Interviewer: A lysine sits on a loop beside a mostly helical site on our target, a response regulator receiver domain-containing protein.

The target sequence is: MEKIIYVVEDNIDISELIIIILKDAGFQVNAAATVDGFYKLLETRMPDLILLDIMLPDGNGVEVCNDLKQKKAFRNVPLILMSAHAKMSVIARECPANDFIAKPFDIFELTDKVNVQLAS

The starting nanobody is: QVQLVESGGGLVQPGGSLRLSCAASGFTFKYWAMNWVRQPPGKGLEWVSDISGDGGITTYADSVEGRFTIIRDNDKKMVYLQMTSLKTEDTAVYYCARGTPGFPGGGNLDELDYEGQGTQVTVSS

This is the structural model for those sequences.
């Protein structure tokens, strides 16, 4: 079955690029620009992977990650945090995300990280 | 980390009323459906009620519908269960539990987060 990825990114250009990259890699993609929008997506269907920006207009992706990973139903759903900040090692100690990706990102880095998480 | 603290239980006669409270912390409360679940003496967990994150949708087990009301206060991070017309079969330990985002529809007890010790409700003459 085709895997579904939820992408949470408020920059429309970045979001559209991610969607194109991941669809070309064979994934279904649903996107939200806000924390509120992301929780609306979760009301309808569980994703196979979450790609989540830390800086969102209505909240913090680290807090969202912590909230979700404390829930049994989400512990096996891979979550990759996206950040423009250089302090990824500090963020890694503060939340149980499965992986991190820096912006700007390489197309192959994005697809490789997604494939690694979905293979495990 | 998720913390849930139940209170408000006690001994009450049949036909009486009680209001249970649940104080929540350690998560962004407003996005998560909340549930009341009970465990009658010598029995397994029984789902009682749930309420959506924004409070707009509530559901109830058939055995309590019309007698119990679930309420939430997102500013205070509180969930309540207003119980009226209590029956001896309502005797149980009551637990507050965090559901998944959205409206779980009751009955999926394995997907709920149970963090508190519960509060005892005893309905006896």
């Amino acid at each position: 079955m085709e895997k579904i990825i939820y992408v949470v990114e408020d920059n429309i250009d970045i979001s559209e690029l991610i969607i194109i990259i991941l669809k070309d890699a064979g994934f279904q993609v649903n996107a939200a620009a806000t924390v509120d929008g992301f929780y609306k997506l979760l009301e309808t269907r569980m994703p196979d992977l979450i790609l989540l920006d830390i800086m969102l207009p209505d909240g913090n992706g680290v807090e969202v990650c912590n909230d979700l990973k404390q829930k049994k139903a989400f512990r096996n759903v891979p979550l990759i945090l996206m950040s423009a900040h250089a302090k990824m090692s500090v963020i890694a100690r503060e939340c149980p995300a499965n992986d991190f990706i820096a912006k700007p990102f390489d197309i192959f880095e994005l697809t490789d990280k997604v494939n690694v998480q979905l293979a495990s | 980390q998720v913390q849930l603290v139940e209170s408000g239980g006690g001994l009450v006669q049949p036909g009486g009323s009680l209001r249970l409270s649940c104080a929540a912390s350690g998560f962004t409360f407003k996005y998560w459906a909340m549930n009341w679940v009970r465990q009658p003496p010598g029995k397994g967990l029984e789902w009682v009620s749930d309420i959506s994150g924004d409070g707009g949708i509530t559901t109830y087990a058939d055995s309590v519908e019309g007698r119990f009301t679930i309420i939430r206060d997102n500013d205070k991070k509180m969930v309540y269960l207003q119980m009226t017309s209590l029956k001896t079969e309502d005797t149980a330990v009551y637990y507050c539990a965090r559901g998944t985002p959205g409206f779980p529809g009751g009955g999926n007890l394995d997907e709920l987060d149970y963090e508190g010790q519960g509060t005892q409700v005893t309905v006896s003459s």

How do they meet?

Designer: That lysine, target Lys71, forms a salt bridge with binder Asp113 and lies against binder Trp32. Nearby, binder Tyr31 rests on target Val35, Asp36 and Tyr39 and hydrogen-bonds to Asp36. Numbering is sequential along each chain, with no antibody scheme. Every structure and outcome here reflects a computed prediction rather than a laboratory measurement.

Interviewer: How does a candidate with tyrosine 31 to isoleucine and aspartate 113 to leucine fare?

Designer: It ranks worse than the start and has no reliable pose. Neither hydrocarbon side chain can supply the original hydrogen bond or salt bridge, so either replacement may be responsible.

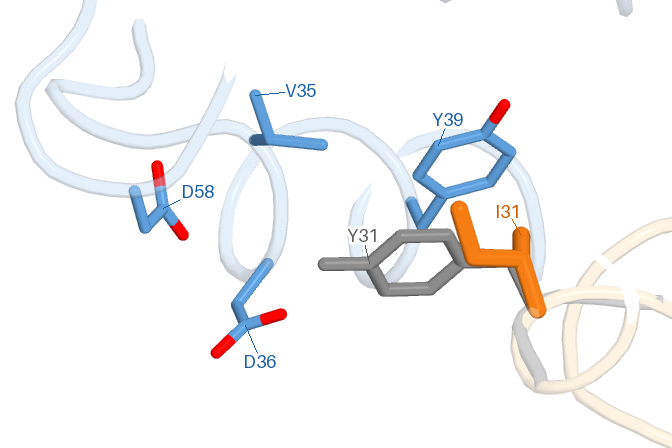
Tyrosine 31 to isoleucine, overlaid on the earlier pose, with the old side chain gray, the new one orange, and target Val35, Asp36 and Tyr39 blue. Only one of the repeated predictions is pictured each time, with dashes for its possible hydrogen bonds; only those that persist from model to model count as bonds in the text.

Interviewer: What about phenylalanine 27 to arginine with aspartate 113 to arginine?

Designer: This also ranks worse, and its placement is uncertain. Binder Phe27 only grazes target Asp67, while arginine at 113 would face target Lys71 with a like charge, plausibly repelling it.

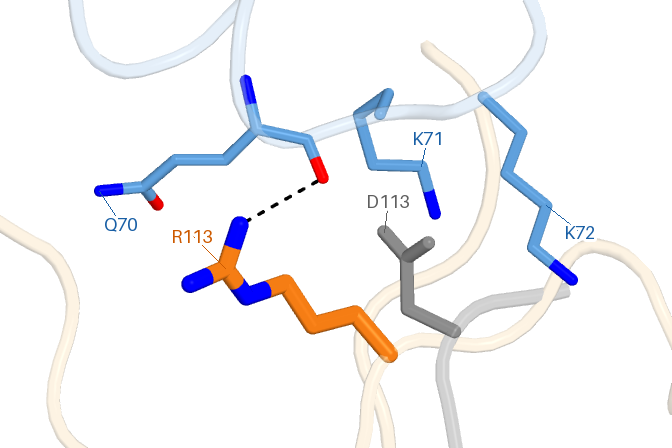
Aspartate 113 to arginine, near target Gln70, Lys71 and Lys72.

Interviewer: And threonine 28 to serine with glycine 102 to aspartate?

Designer: The pair is predicted to be damaging. Binder Thr28 makes a backbone hydrogen bond to target Asp67, and Gly102 brushes target Glu43. Aspartate might repel that glutamate, but there is no dependable pose to check.

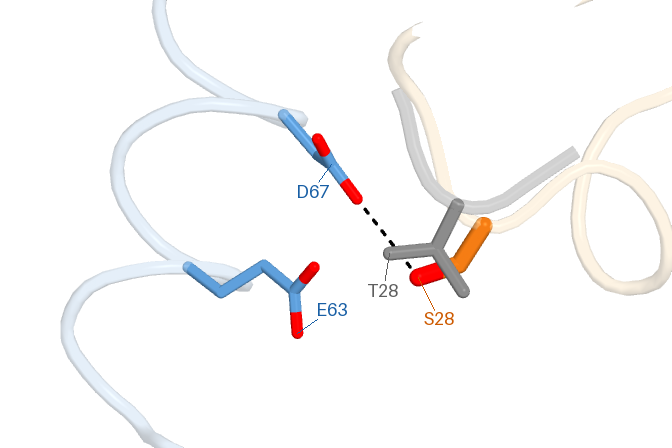
Threonine 28 to serine, beside target Glu63 and Asp67.

Interviewer: What does tyrosine 31 to histidine do alone?

Designer: It ranks worse, with no trustworthy placement. The smaller, more polar ring probably cannot reproduce how tyrosine covers the target helix while reaching Asp36.

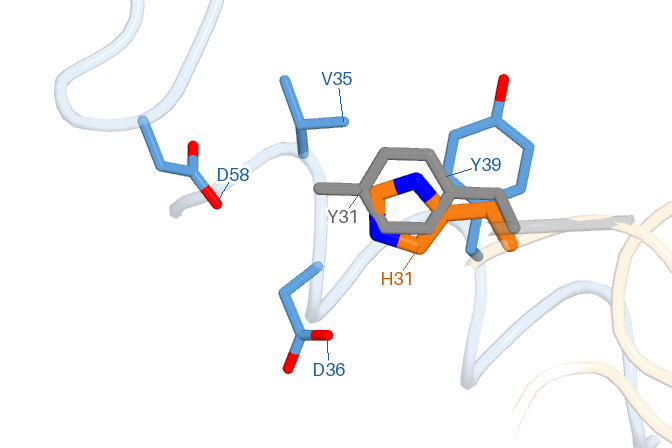
Tyrosine 31 to histidine, with target Val35, Asp36 and Tyr39.

Interviewer: How about leucine 112 to lysine with aspartate 113 to phenylalanine?

Designer: That ranks worse, so the start remains the running best. The pose is unresolved, but the pair removes target Lys71's acidic partner and adds positive charge where binder Leu112 lightly touches it.

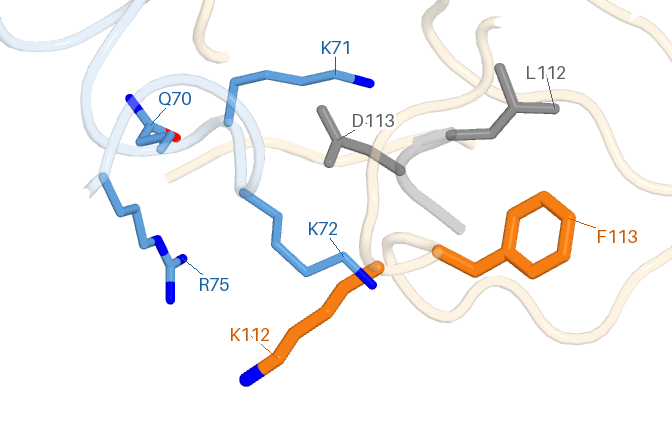
Aspartate 113 to phenylalanine and leucine 112 to lysine, overlaid on the earlier pose near target Lys71 and Lys72.

Interviewer: What happens with threonine 28 to leucine?

Designer: It ranks far better and becomes the running best. This position in CDR1, the first binding loop, keeps its backbone bond and now nestles against target Tyr39, Val64 and Asp67. Leucine's longer, nonpolar side chain seems to cover a patch that threonine leaves open. Binder Gly26 gains a backbone hydrogen bond to target Gln70, and target Asp67 gains a hydrogen bond from binder Trp32 and a salt bridge from Arg98, though binder Pro101 leaves target Tyr39.

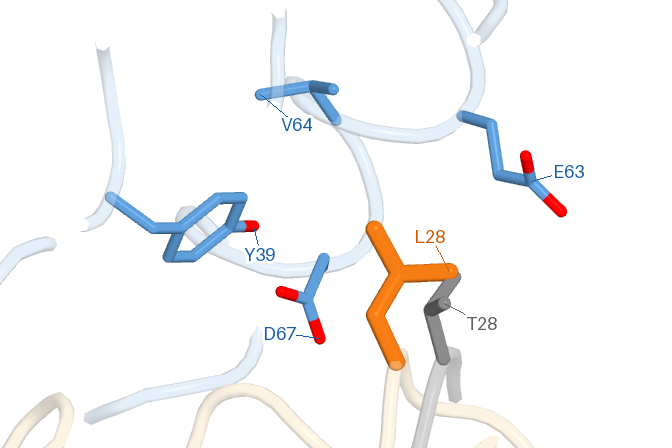
Threonine 28 to leucine, among target Tyr39, Val64 and Asp67.

Interviewer: From there, leucine 28 to histidine with aspartate 113 to glutamine?

Designer: The candidate ranks far worse. Histidine hydrogen-bonds to target Asp67 but trades the leucine's patch for Glu63. Neutral glutamine loses the salt bridge to target Lys71 and a hydrogen bond to the Lys72 backbone. Either loss could matter.

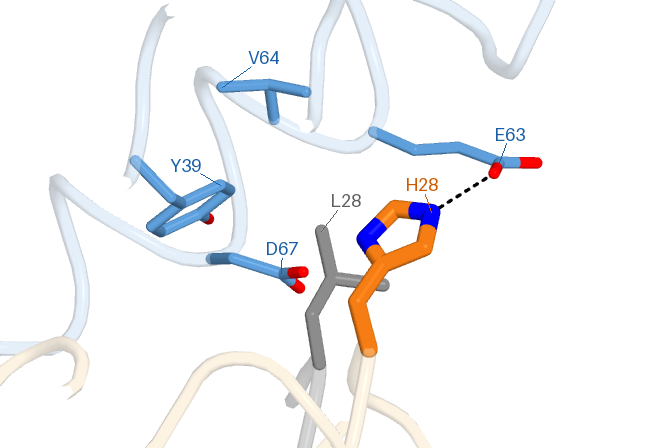
Leucine 28 to histidine, with target Tyr39, Glu63, Val64 and Asp67.

Interviewer: And glycine 99 to tryptophan with aspartate 113 to tyrosine?

Designer: These are predicted to be severely damaging. Both positions lie in CDR3, the third binding loop, beside target Lys71. No clear pose emerges, but two large rings may crowd the lysine, and neither offers it a negative charge.

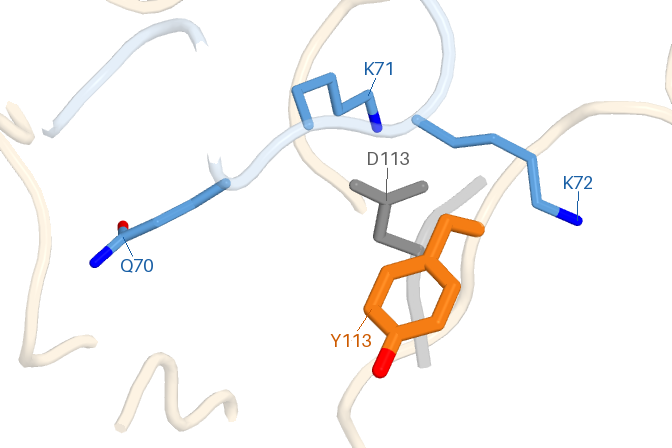
Aspartate 113 to tyrosine, near target Gln70, Lys71 and Lys72.

Interviewer: What of leucine 28 to threonine with proline 101 to glycine?

Designer: It ranks far worse and cannot be placed reliably. It gives up both the leucine and a proline that rests on target Leu42 and Phe74, presumably thinning the nonpolar contact.

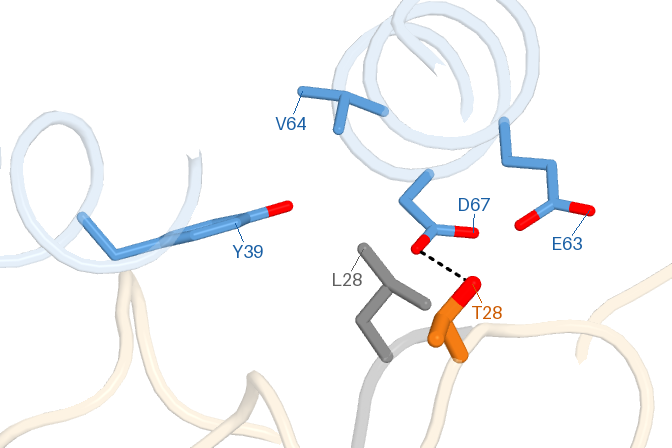
Leucine 28 to threonine, among target Tyr39, Val64 and Asp67.

Interviewer: How do isoleucine 57 to threonine and glycine 102 to asparagine fare?

Designer: Together they are predicted to be advantageous, and both carry forward. Where glycine scarcely reaches target Glu43, asparagine lies against it and hydrogen-bonds to both it and the target's Tyr39 backbone. Binder position 57, in CDR2, has no consistent contact either way. The new amide is thus the likelier cause, though no candidate isolates it.

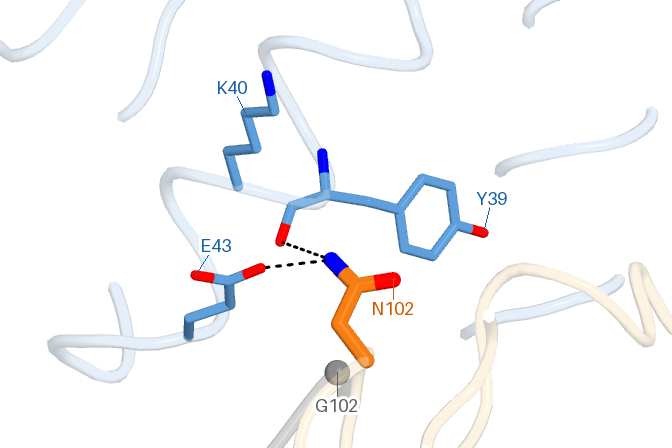
Glycine 102 to asparagine, beside target Tyr39, Lys40 and Glu43.

Interviewer: What about glycine 26 to leucine with aspartate 113 to tryptophan?

Designer: That ranks far worse. Binder position 26 loses its backbone bond to target Gln70, and binder Val2 also lets go of that glutamine. Tryptophan merely skims target Gln70 and Lys71, with the salt bridge gone.

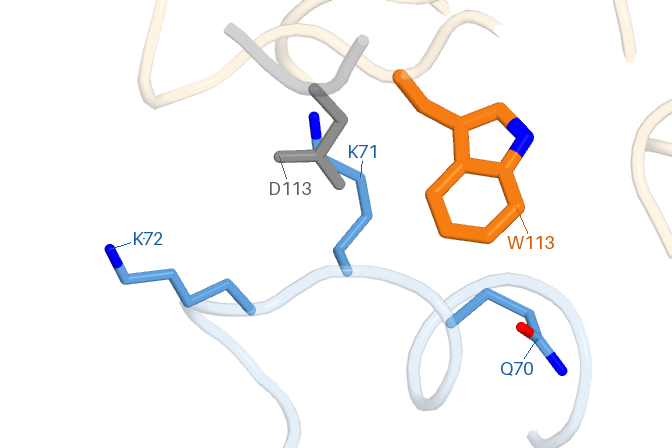
Aspartate 113 to tryptophan, near target Gln70, Lys71 and Lys72.

Interviewer: And phenylalanine 103 to leucine with glutamate 111 to glutamine?

Designer: This candidate ranks better and takes over as the running best. Binder position 103 still leans on target Glu43, and 111 keeps its backbone bond to target Lys71, so the contacts don't explain the gain.

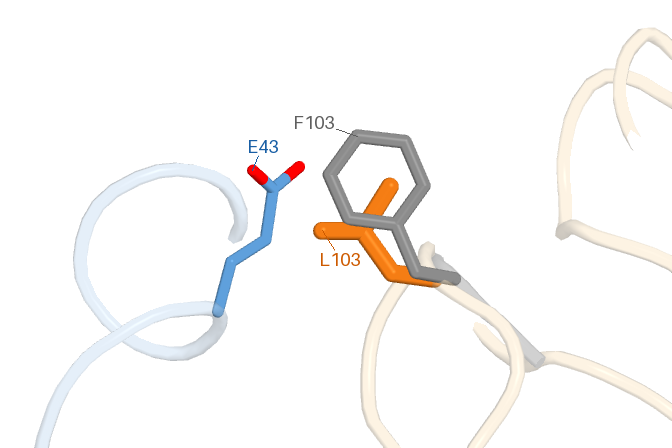
Phenylalanine 103 to leucine, beside target Glu43.

Interviewer: What does arginine 98 to histidine do?

Designer: It is predicted to be highly damaging. Histidine still touches target Lys71 but loses the salt bridge to Asp67 and the hydrogen bond to its backbone. Shorter and mostly neutral, it probably lacks the reach and charge. Several hydrogen bonds elsewhere vanish too, despite new contacts with target Glu63 and Lys72.

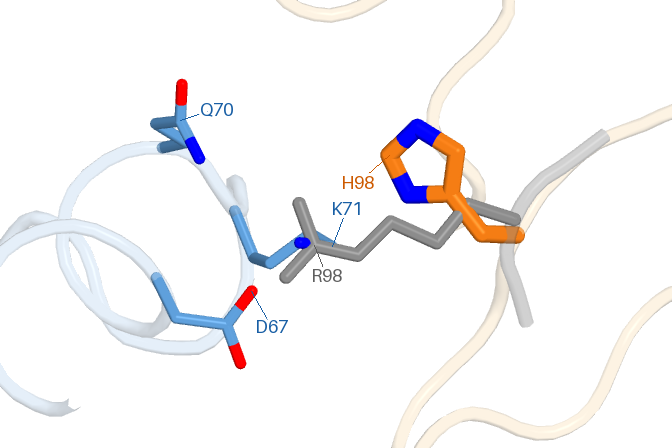
Arginine 98 to histidine, with target Asp67, Gln70 and Lys71.

Interviewer: How about asparagine 102 to tyrosine?

Designer: It ranks far worse. The ring settles against target Lys40, abandoning the hydrogen bonds to Glu43 and the Tyr39 backbone. This spot appears to suit a compact hydrogen-bond donor.

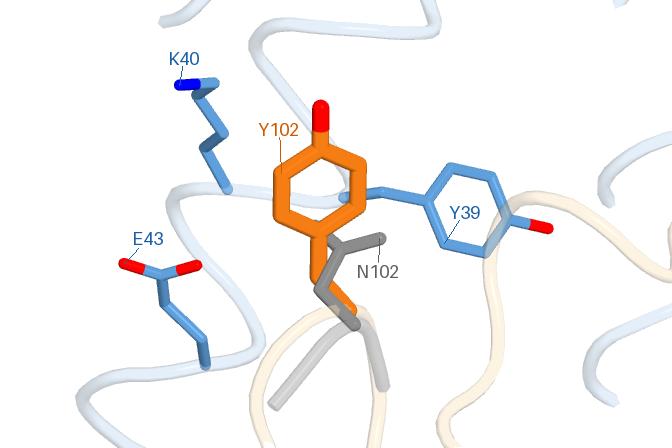
Asparagine 102 to tyrosine, beside target Tyr39, Lys40 and Glu43.

Interviewer: And glycine 99 to valine with leucine 112 to threonine?

Designer: The pair ranks far worse as well. Valine loses glycine's backbone bond to target Lys71, perhaps because a branched side chain distorts the loop, while position 112 stays peripheral. Binder Leu28 also slips off target Val64.

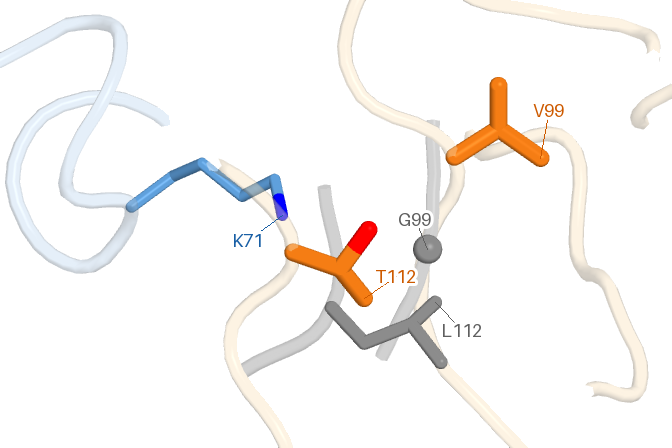
Glycine 99 to valine and leucine 112 to threonine, around target Lys71.

Interviewer: What comes of phenylalanine 27 to leucine with aspartate 113 to tyrosine?

Designer: They are predicted to be strongly damaging. Binder position 27 hardly meets target Asp67 before or after. Tyrosine forfeits aspartate's bonds to target Lys71 and Lys72, which looks the more probable cause.

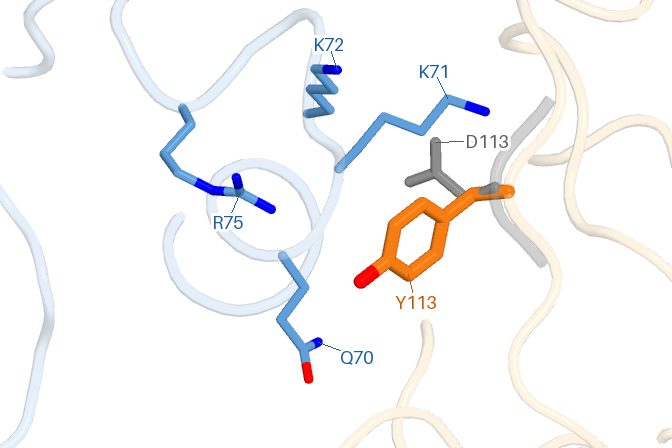
Aspartate 113 to tyrosine, with target Gln70, Lys71, Lys72 and Arg75.

Interviewer: And phenylalanine 27 to tyrosine with tyrosine 31 to asparagine?

Designer: This ranks worse, leaving the running best unchanged. Position 27 remains marginal. Asparagine keeps the hydrogen bond to target Asp36 and contact with Tyr39, but no longer covers Val35 and Asp36. A new salt bridge from binder Lys30 to target Asp36 apparently doesn't compensate.

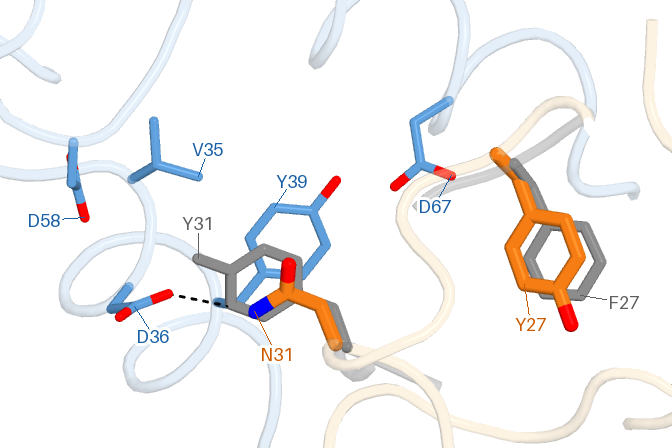
Tyrosine 31 to asparagine and phenylalanine 27 to tyrosine, with target Val35, Asp36, Tyr39 and Asp67.

Interviewer: Which candidate is best overall?

Designer: The one combining threonine 28 to leucine, isoleucine 57 to threonine, glycine 102 to asparagine, phenylalanine 103 to leucine and glutamate 111 to glutamine. It ranks far better than the start, and its interface is confidently predicted.

Its sequence is: QVQLVESGGGLVQPGGSLRLSCAASGFLFKYWAMNWVRQPPGKGLEWVSDISGDGGTTTYADSVEGRFTIIRDNDKKMVYLQMTSLKTEDTAVYYCARGTPNLPGGGNLDQLDYEGQGTQVTVSS

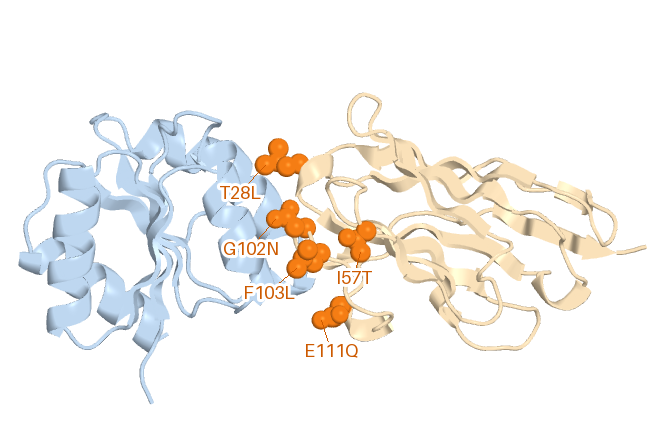
The whole final complex, with the target pale blue, the binder pale orange and side chains that differ from the start as orange spheres.

Interviewer: So what does this target want from a binder?

Designer: In CDR1, the predictions favor leucine at 28 against target Tyr39 and Val64, and tyrosine at 31 for both surface coverage and a hydrogen bond. Binder Trp32 is central in the modelled interface, though never varied.

In CDR3, they favor complementary charges: arginine at 98 for target Asp67 and aspartate at 113 for target Lys71. Every candidate lacking that aspartate ranks worse, although each carries a second replacement. A small amide at 102 suits target Glu43. On weaker evidence from paired replacements, they also favor keeping binder Gly26, Gly99 and Pro101.

They disfavor polar side chains at 28, smaller ones at 31, an aromatic ring at 102, and bulk or positive charge in place of the aspartate facing target Lys71.